The binder covers a largely hydrophobic patch of strands and adjoining loops, edged with charged residues, on an endonuclease/exonuclease/phosphatase family protein from Bacillales.

Target sequence: MKFSIMTFNIHHGKGRDRRVDLGRTAGVIAQSGCDIIGLNEVDRHFSNRSDYEDQIGRLAEQLNMHYAYCPSLSLSSGDSSEKRQYGNALLTRFPIKKERHHSFNFVKGLIEGRSLLEADVRIGDRLFRVFVTHLSLNPWLHGKQTDFLKDDKIPKLKVVLGFCQQSDDGFRSRP

Starting design, an 80-residue minibinder: MKKKKLVDALTRLAKLVDDPESKEALEDLRKDFKEGKITPEQARVGGIVLGMRQLQLNQAKGTGKSFEKIVELLNEIVDM

The two are predicted to dock like this:
């Protein structure tokens, strides 16, 4: 059994042309052909920068995928019941059986104020635990399209996803 | 019993992590867990994130000597 994974820091839908365009973002994901997509910097009703859109809901609808969302920041909007959020998300064509949200602001130093999305994804008759987080690292980890299950002799293989922050013009947020 | 197993796993992870900042954070995490300042779930999550950080650093540098050992250990921690 084979499946493909990508990671993608979407920067709230803003491209290199400085324009927010979720249709373009969805197009990049669709063209990749990947089955599991970890996303960083996803806005959900956050601000005018993304027109207060529910970005993960819109991407999931356009791509006909399941999704999970874990806020890294969640702000009250005064009298509104809607929270203004940005964070990490997961898109996948496979069923999501369980979703957990973790904060690790208790870890001193490098990872204060970050969140970890944990999801159990059912692929065939197996559950895979997928993690999505945004790490403030200098290393450049492009999304890897990796078949973690091409060797069936690895009985407890788990999918671990992480993102490096995109550096200057020499790198892209896509694999 | 689970506490002792998780403390041991965090100790082994700290030996595999070579980034000084990640190693210090991991040692602080282990100490806080042993002292009851954080829950087992918090310690597990912290270990996972710090291990993921080291895996990213290893891939970026092209040095993967401990990569498989860290993955195996993270799989243990995930199931705790």
């Amino acid at each position: 059994m084979k499946f493909s994974i990508m990671t993608f820091n979407i920067h709230h839908g803003k491209g290199r042309d400085r324009r927010v365009d979720l249709g373009r973002t969805a197009g990049v994901i669709a063209q990749s052909g990947c089955d599991i997509i970890g996303l960083n910097e996803v806005d959900r009703h956050f601000s005018n920068r993304s027109d207060y859109e529910d970005q993960i809901g819109r991407l999931a609808e356009q791509l006909n995928m399941h999704y999970a969302y874990c806020p890294s920041l969640s702000l009250s909007s005064g009298d509104s019941s809607e929270k203004r959020q940005y964070g990490n998300a997961l898109l996948t064509r496979f069923p999501i059986k369980k979703e957990r949200h973790h904060s690790f602001n208790f870890v001193k130093g490098l990872i204060e104020g970050r969140s970890l999305l944990e999801a159990d994804v059912r692929i065939g008759d197996r559950l895979f635990r997928v993690f999505v987080t945004h790490l403030s690292l200098n290393p450049w980890l492009h999304g890897k399209q990796t078949d973690f299950l091409k060797d069936d002799k690895i009985p407890k293989l788990k999918v671990v996803l992480g993102f490096c922050q995109q550096s200057d013009d020499g790198f892209r947020s896509r694999p | 019993m689970k506490k002792k197993k998780l403390v041991d796993a965090l100790t082994r992870l700290a030996k595999l992590v070579d980034d000084p900042e990640s190693k210090e954070a991991l040692e602080d995490l282990r100490k806080d867990f042993k002292e009851g300042k954080i829950t087992p779930e918090q310690a597990r999550v912290g270990g996972i994130v710090l291990g993921m950080r080291q895996l990213q650093l290893n891939q970026a540098k092209g040095t993967g000597k401990s990569f498989e050992k860290i993955v195996e250990l993270l799989n243990e921690i995930v199931d705790m």

All structures here are modelled, and their binding effects are predicted rather than measured. Binder helix 3 makes most of the contacts, flanked by helices 2 and 4. Replacements are always in the binder, and each variant is compared with its parent, the best design so far.

## Variant 1: positions 66 and 78

S to N at position 66 with V to A at position 78 is predicted to leave binding about as it is. Neither residue at loop position 66 holds a target contact. A78 still touches target R129 but loses valine's backbone hydrogen bond to it and the packing against target F131. Binder D79 gains a salt bridge to R129, perhaps offsetting losses here and elsewhere. The parent stays.

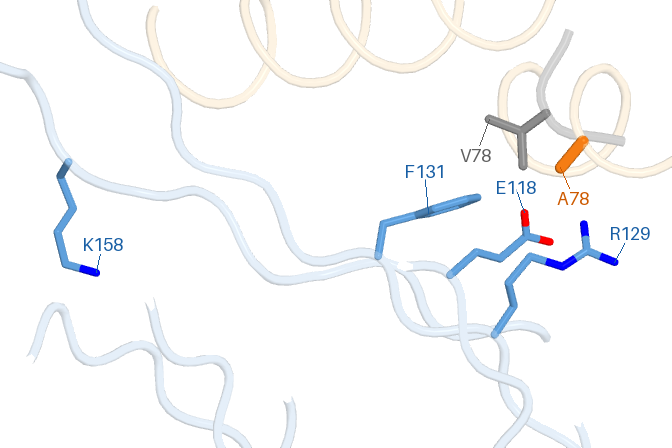
V to A at position 78, with the old side chain gray, the new one orange, and target E118, R129, F131 and K158 blue. Dashes in these pictures mark polar contacts in a single prediction; the description keeps to bonds found in a majority of the models.

## Variant 2: positions 46 and 60

Adding G to S at position 46 and A to L at position 60 is expected to weaken binding. S46, like glycine, only grazes the target around F106, while L60 newly reaches target P139 and L141. Binder L29, R44 and M52 lose contact with target F106, E118 and T133 respectively, which may outweigh that gain. Neither replacement is kept.

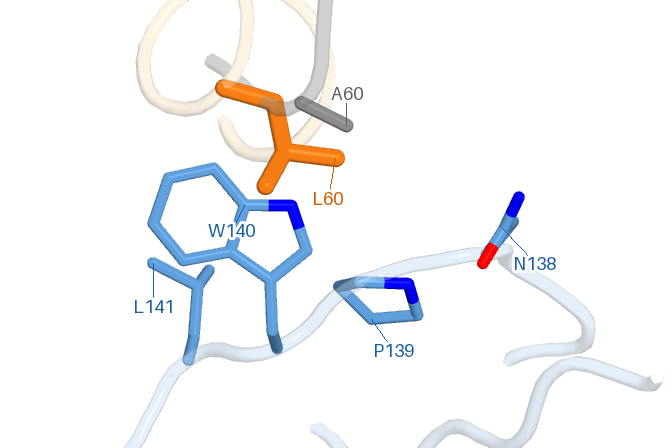
A to L at position 60, with target N138, P139, W140 and L141.

## Variant 3: positions 53 and 56

Versus the parent, R to L at position 53 with Q to K at position 56 is predicted to bind worse. In the parent, both helix 3 residues lie against target L137, with R53 also reaching L110 and Q56 reaching L141 and F163. The variant cannot be placed reliably, so its contacts are unknown. It is dropped.

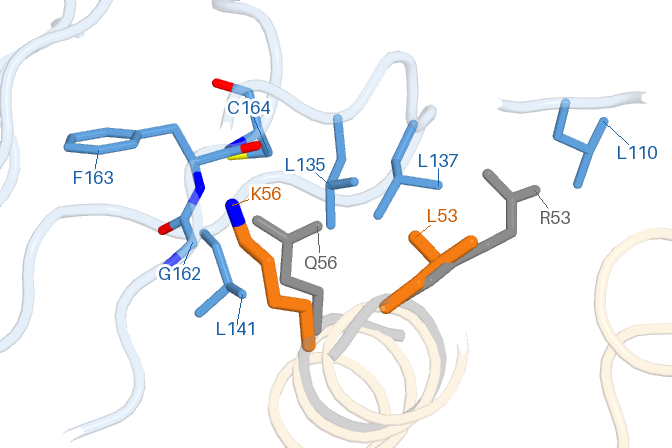
R to L at position 53 and Q to K at position 56, overlaid on the parent's pose with target L110, L137, L141 and F163.

## Variant 4: positions 78 and 79

The variant with V to Y at position 78 and D to F at position 79 is expected to bind far more weakly, and is discarded. No dependable pose emerges. Phenylalanine cannot keep D79's salt bridge to target K158, and tyrosine may be too large for valine's place against target R129 and F131.

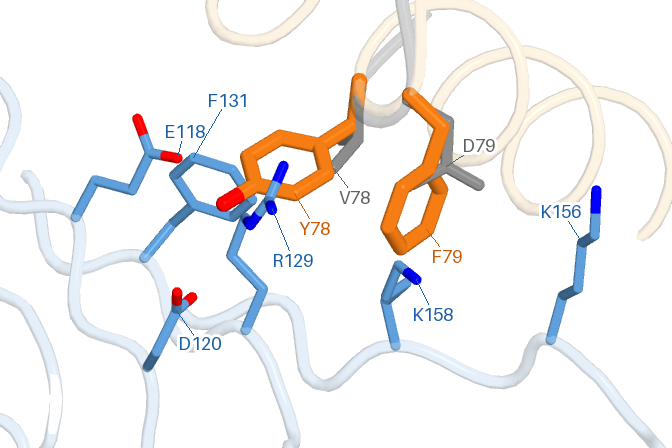
V to Y at position 78 and D to F at position 79, overlaid on the parent's pose with target R129, F131 and K158.

## Variant 5: positions 41, 44, 49 and 53

E to K at position 41, R to F at position 44, V to I at position 49 and R to A at position 53 together weaken predicted binding. They remove the arginine that pairs with target E118 and the one resting on target L110 and L137. The new pose is uncertain, and no single replacement can be blamed. The parent stays.

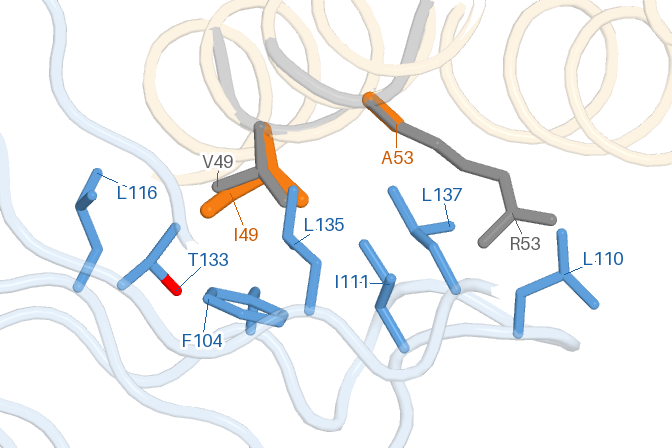
V to I at position 49 and R to A at position 53, overlaid on the parent's pose with target F104, L110, L116 and L137.

## Variant 6: position 49

V to I at position 49 alone is expected to make binding weaker. Isoleucine keeps valine's contacts with target F104, I111 and L116 and adds T133, but binder M52 loses target F131. The extra carbon may crowd an already filled interface. Valine stays.

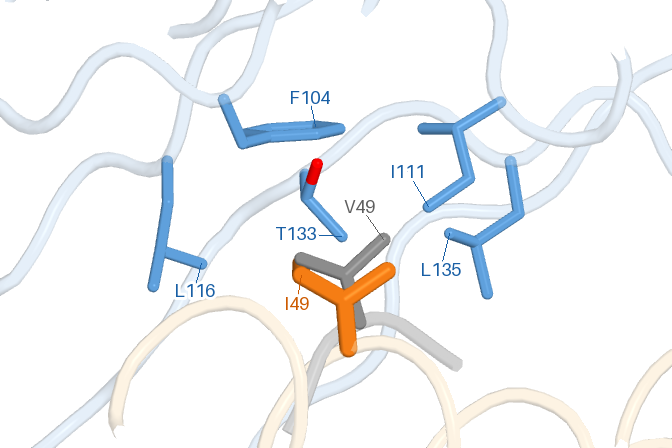
V to I at position 49, with target F104, I111, L116 and T133.

## Variant 7: positions 56, 57, 71 and 78

Versus the parent, a variant with Q to A at position 56, L to I at position 57, V to M at position 71 and V to A at position 78 is predicted to bind better. The binder shifts, and A56 gives up glutamine's contacts. I57 and M71, at previously unengaged positions, reach target L137 and F163 respectively, while A78 sits against target R129 and F131.

Binder R53 gains target L135 and D79 pairs with target R129, though R44 loses its salt bridge. The new hydrophobic packing plausibly helps, but the credit belongs to the set. This becomes the parent.

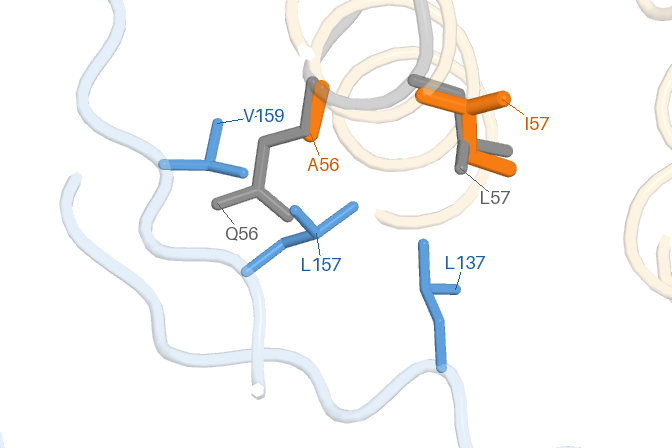
Q to A at position 56 and L to I at position 57, with the old binder overlaid on the new pose beside target L137, L157 and V159.

## Variant 8: positions 44 and 68

The variant with R to E at position 44 and E to H at position 68 is expected to bind more weakly. It removes a positive charge near target R100, but the binder moves and neither new residue engages the target. The contacts do not explain the loss. The parent stays.

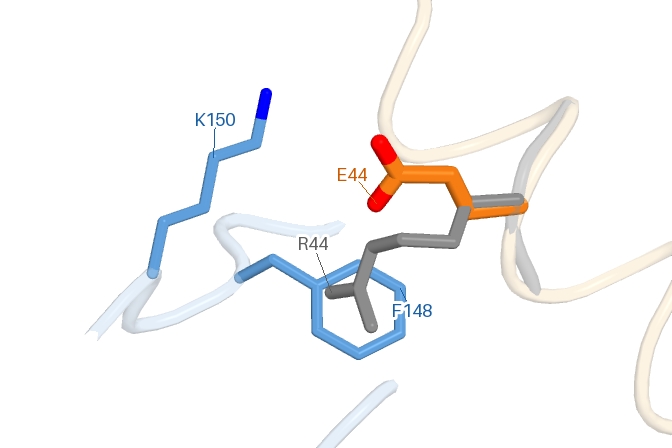
R to E at position 44, with the old binder overlaid on the new pose beside target F148 and K150.

## Variant 9: positions 21, 29, 44 and 72

E to D at position 21, L to V at position 29, R to K at position 44 and E to D at position 72 greatly weaken predicted binding. Each keeps its chemical class but shortens the side chain. Valine might fall short of target F106, which L29 touches, though without a trustworthy pose this is conjecture. None is kept.

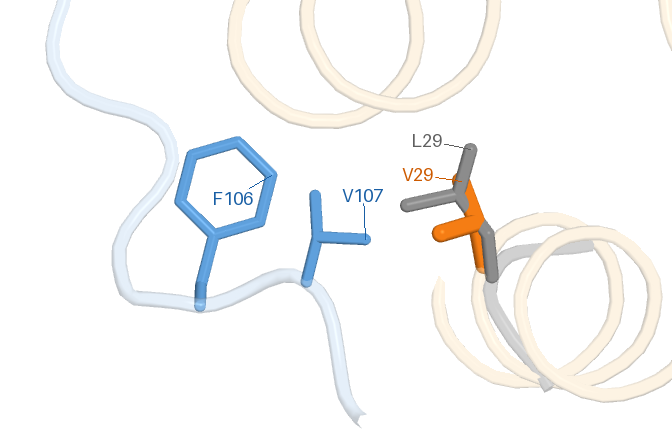
L to V at position 29, overlaid on the parent's pose with target F106 and V107.

## Variant 10: position 22

Adding S to T at position 22 is predicted to tighten binding. Neither residue has a lasting target contact, so the effect seems indirect, perhaps through how helix 2 settles. Binder R44 regains its salt bridge to target E118, while nearing the like-charged R129, and the backbone of A78 hydrogen-bonds to R129. T22 is carried forward.

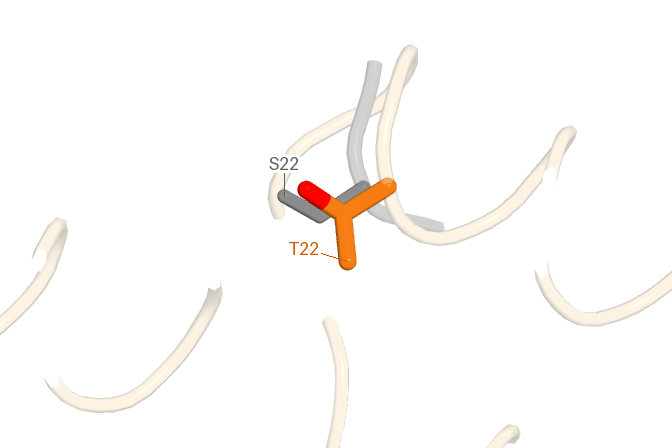
S to T at position 22, with no target residue near enough to draw.

## Variant 11: positions 71 and 78

Versus the parent, M to V at position 71 with A to V at position 78 is predicted to bind far worse. Restoring both starting valines leaves no credible pose. V71 may not reach target L161, where M71 now rests, and V78 may fit the shifted binder poorly, although it seemed comparable to alanine in variant 1. The parent stays.

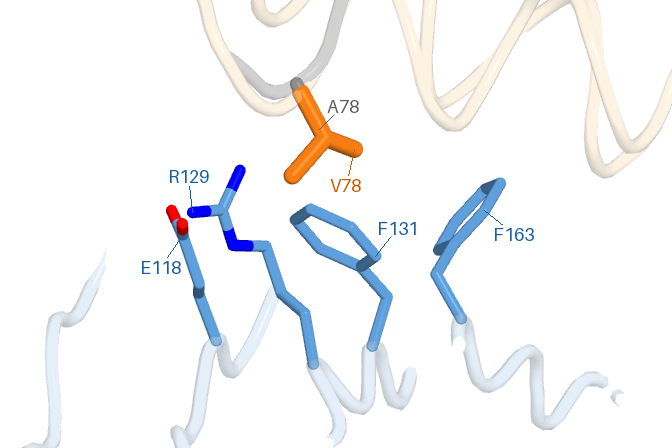
A to V at position 78, overlaid on the parent's pose with target E118, R129, F131 and F163.

## Variant 12: positions 21 and 41

The variant with E to K at position 21 and E to Q at position 41 is expected to bind more strongly. K21 hydrogen-bonds to the backbone of target G109, whereas the parent's glutamate holds no contact. Q41 loses only a glancing touch on target H102. The new bond, the removal of two negative charges, or both may help. This becomes the parent.

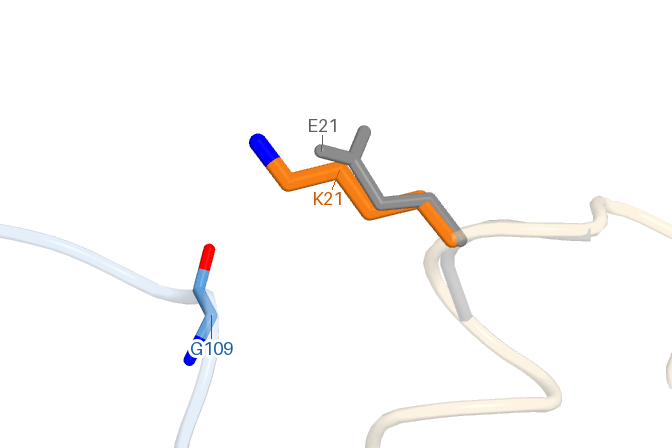
E to K at position 21, with the old binder overlaid on the new pose beside target G109.

## Variant 13: position 53

What R to L at position 53 does to predicted binding is weaken it greatly. Leucine touches target L135 and L137 just as arginine does, so those contacts do not explain the loss. The binder shifts, suggesting that arginine's length or charge helps position it. R53 stays.

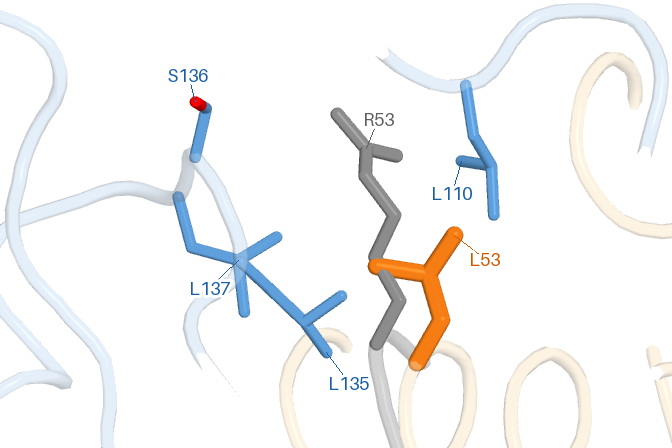
R to L at position 53, with target L110, L135, S136 and L137.

## Variant 14: position 69

Adding K to E at position 69 is expected to leave binding about the same. Neither side chain engages the target from this helix 4 position, which probably explains why reversing the charge is tolerated. The parent stays.

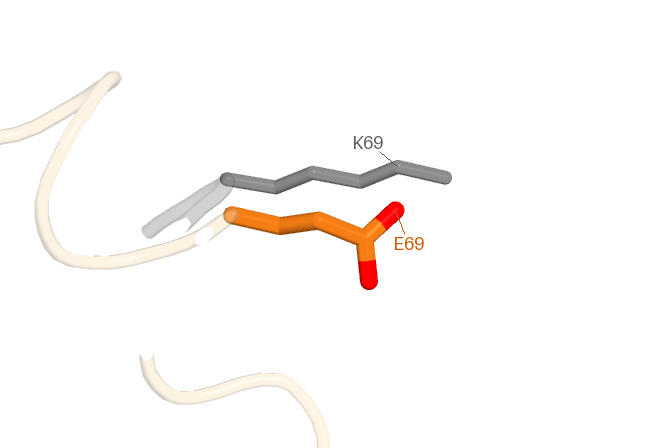
K to E at position 69, with no target residue close enough to show.

## Variant 15: positions 52 and 78

Versus the parent, M to W at position 52 with A to Q at position 78 is predicted to bind far worse. Flexible M52 fits among target L116, F131, T133 and L161, and A78 also meets F131. Larger side chains may overfill this area, but there is no reliable pose to confirm it. Neither is kept.

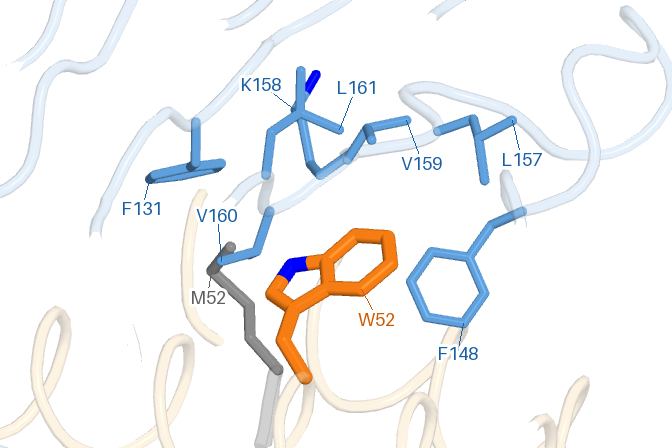
M to W at position 52, with target residues including F131, V159 and L161.

## The final design

Variant 12 is the best overall, with far better predicted binding than the start. It carries K21, T22, Q41, A56, I57, M71 and A78.

Final sequence: MKKKKLVDALTRLAKLVDDPKTKEALEDLRKDFKEGKITPQQARVGGIVLGMRQLAINQAKGTGKSFEKIMELLNEIADM

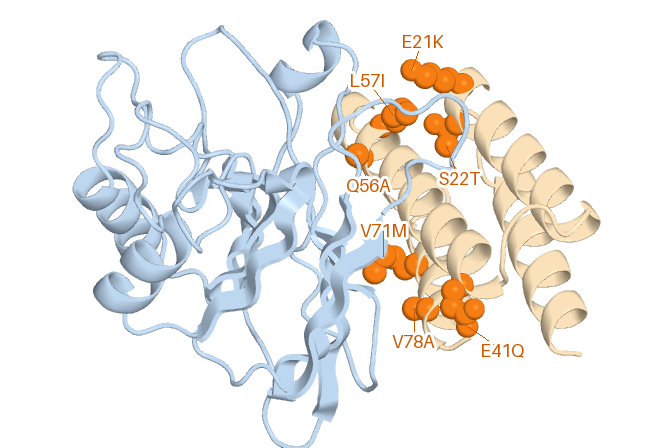
The final complex, with the target pale blue, the binder pale orange and side chains that differ from the start as orange spheres.

## What the target wants

The predictions favor a hydrophobic face of moderate-sized side chains on helix 3. Binder V45, I48, V49, L50, M52 and L55 cover the patch around target F104, F106, V107, L116, F131 and L161, with binder L29 and Q42 also meeting F106. Single replacements support valine over isoleucine at 49, arginine over leucine at 53, and threonine over serine at 22. On helix 4, a long M71 with a small A78 is favored, on evidence from combined replacements.

Polar contacts line the edge: binder K21 with the backbone of target G109, D32 with target K108, R44 with target E118, and both D79 and the A78 backbone with target R129.

The predictions argue against losing R53, even though its target neighbors are hydrophobic. Bulky residues at 52, 78 and 79, a shorter one at 29 and replacements of R44 also look best avoided, although each is tested only alongside other changes.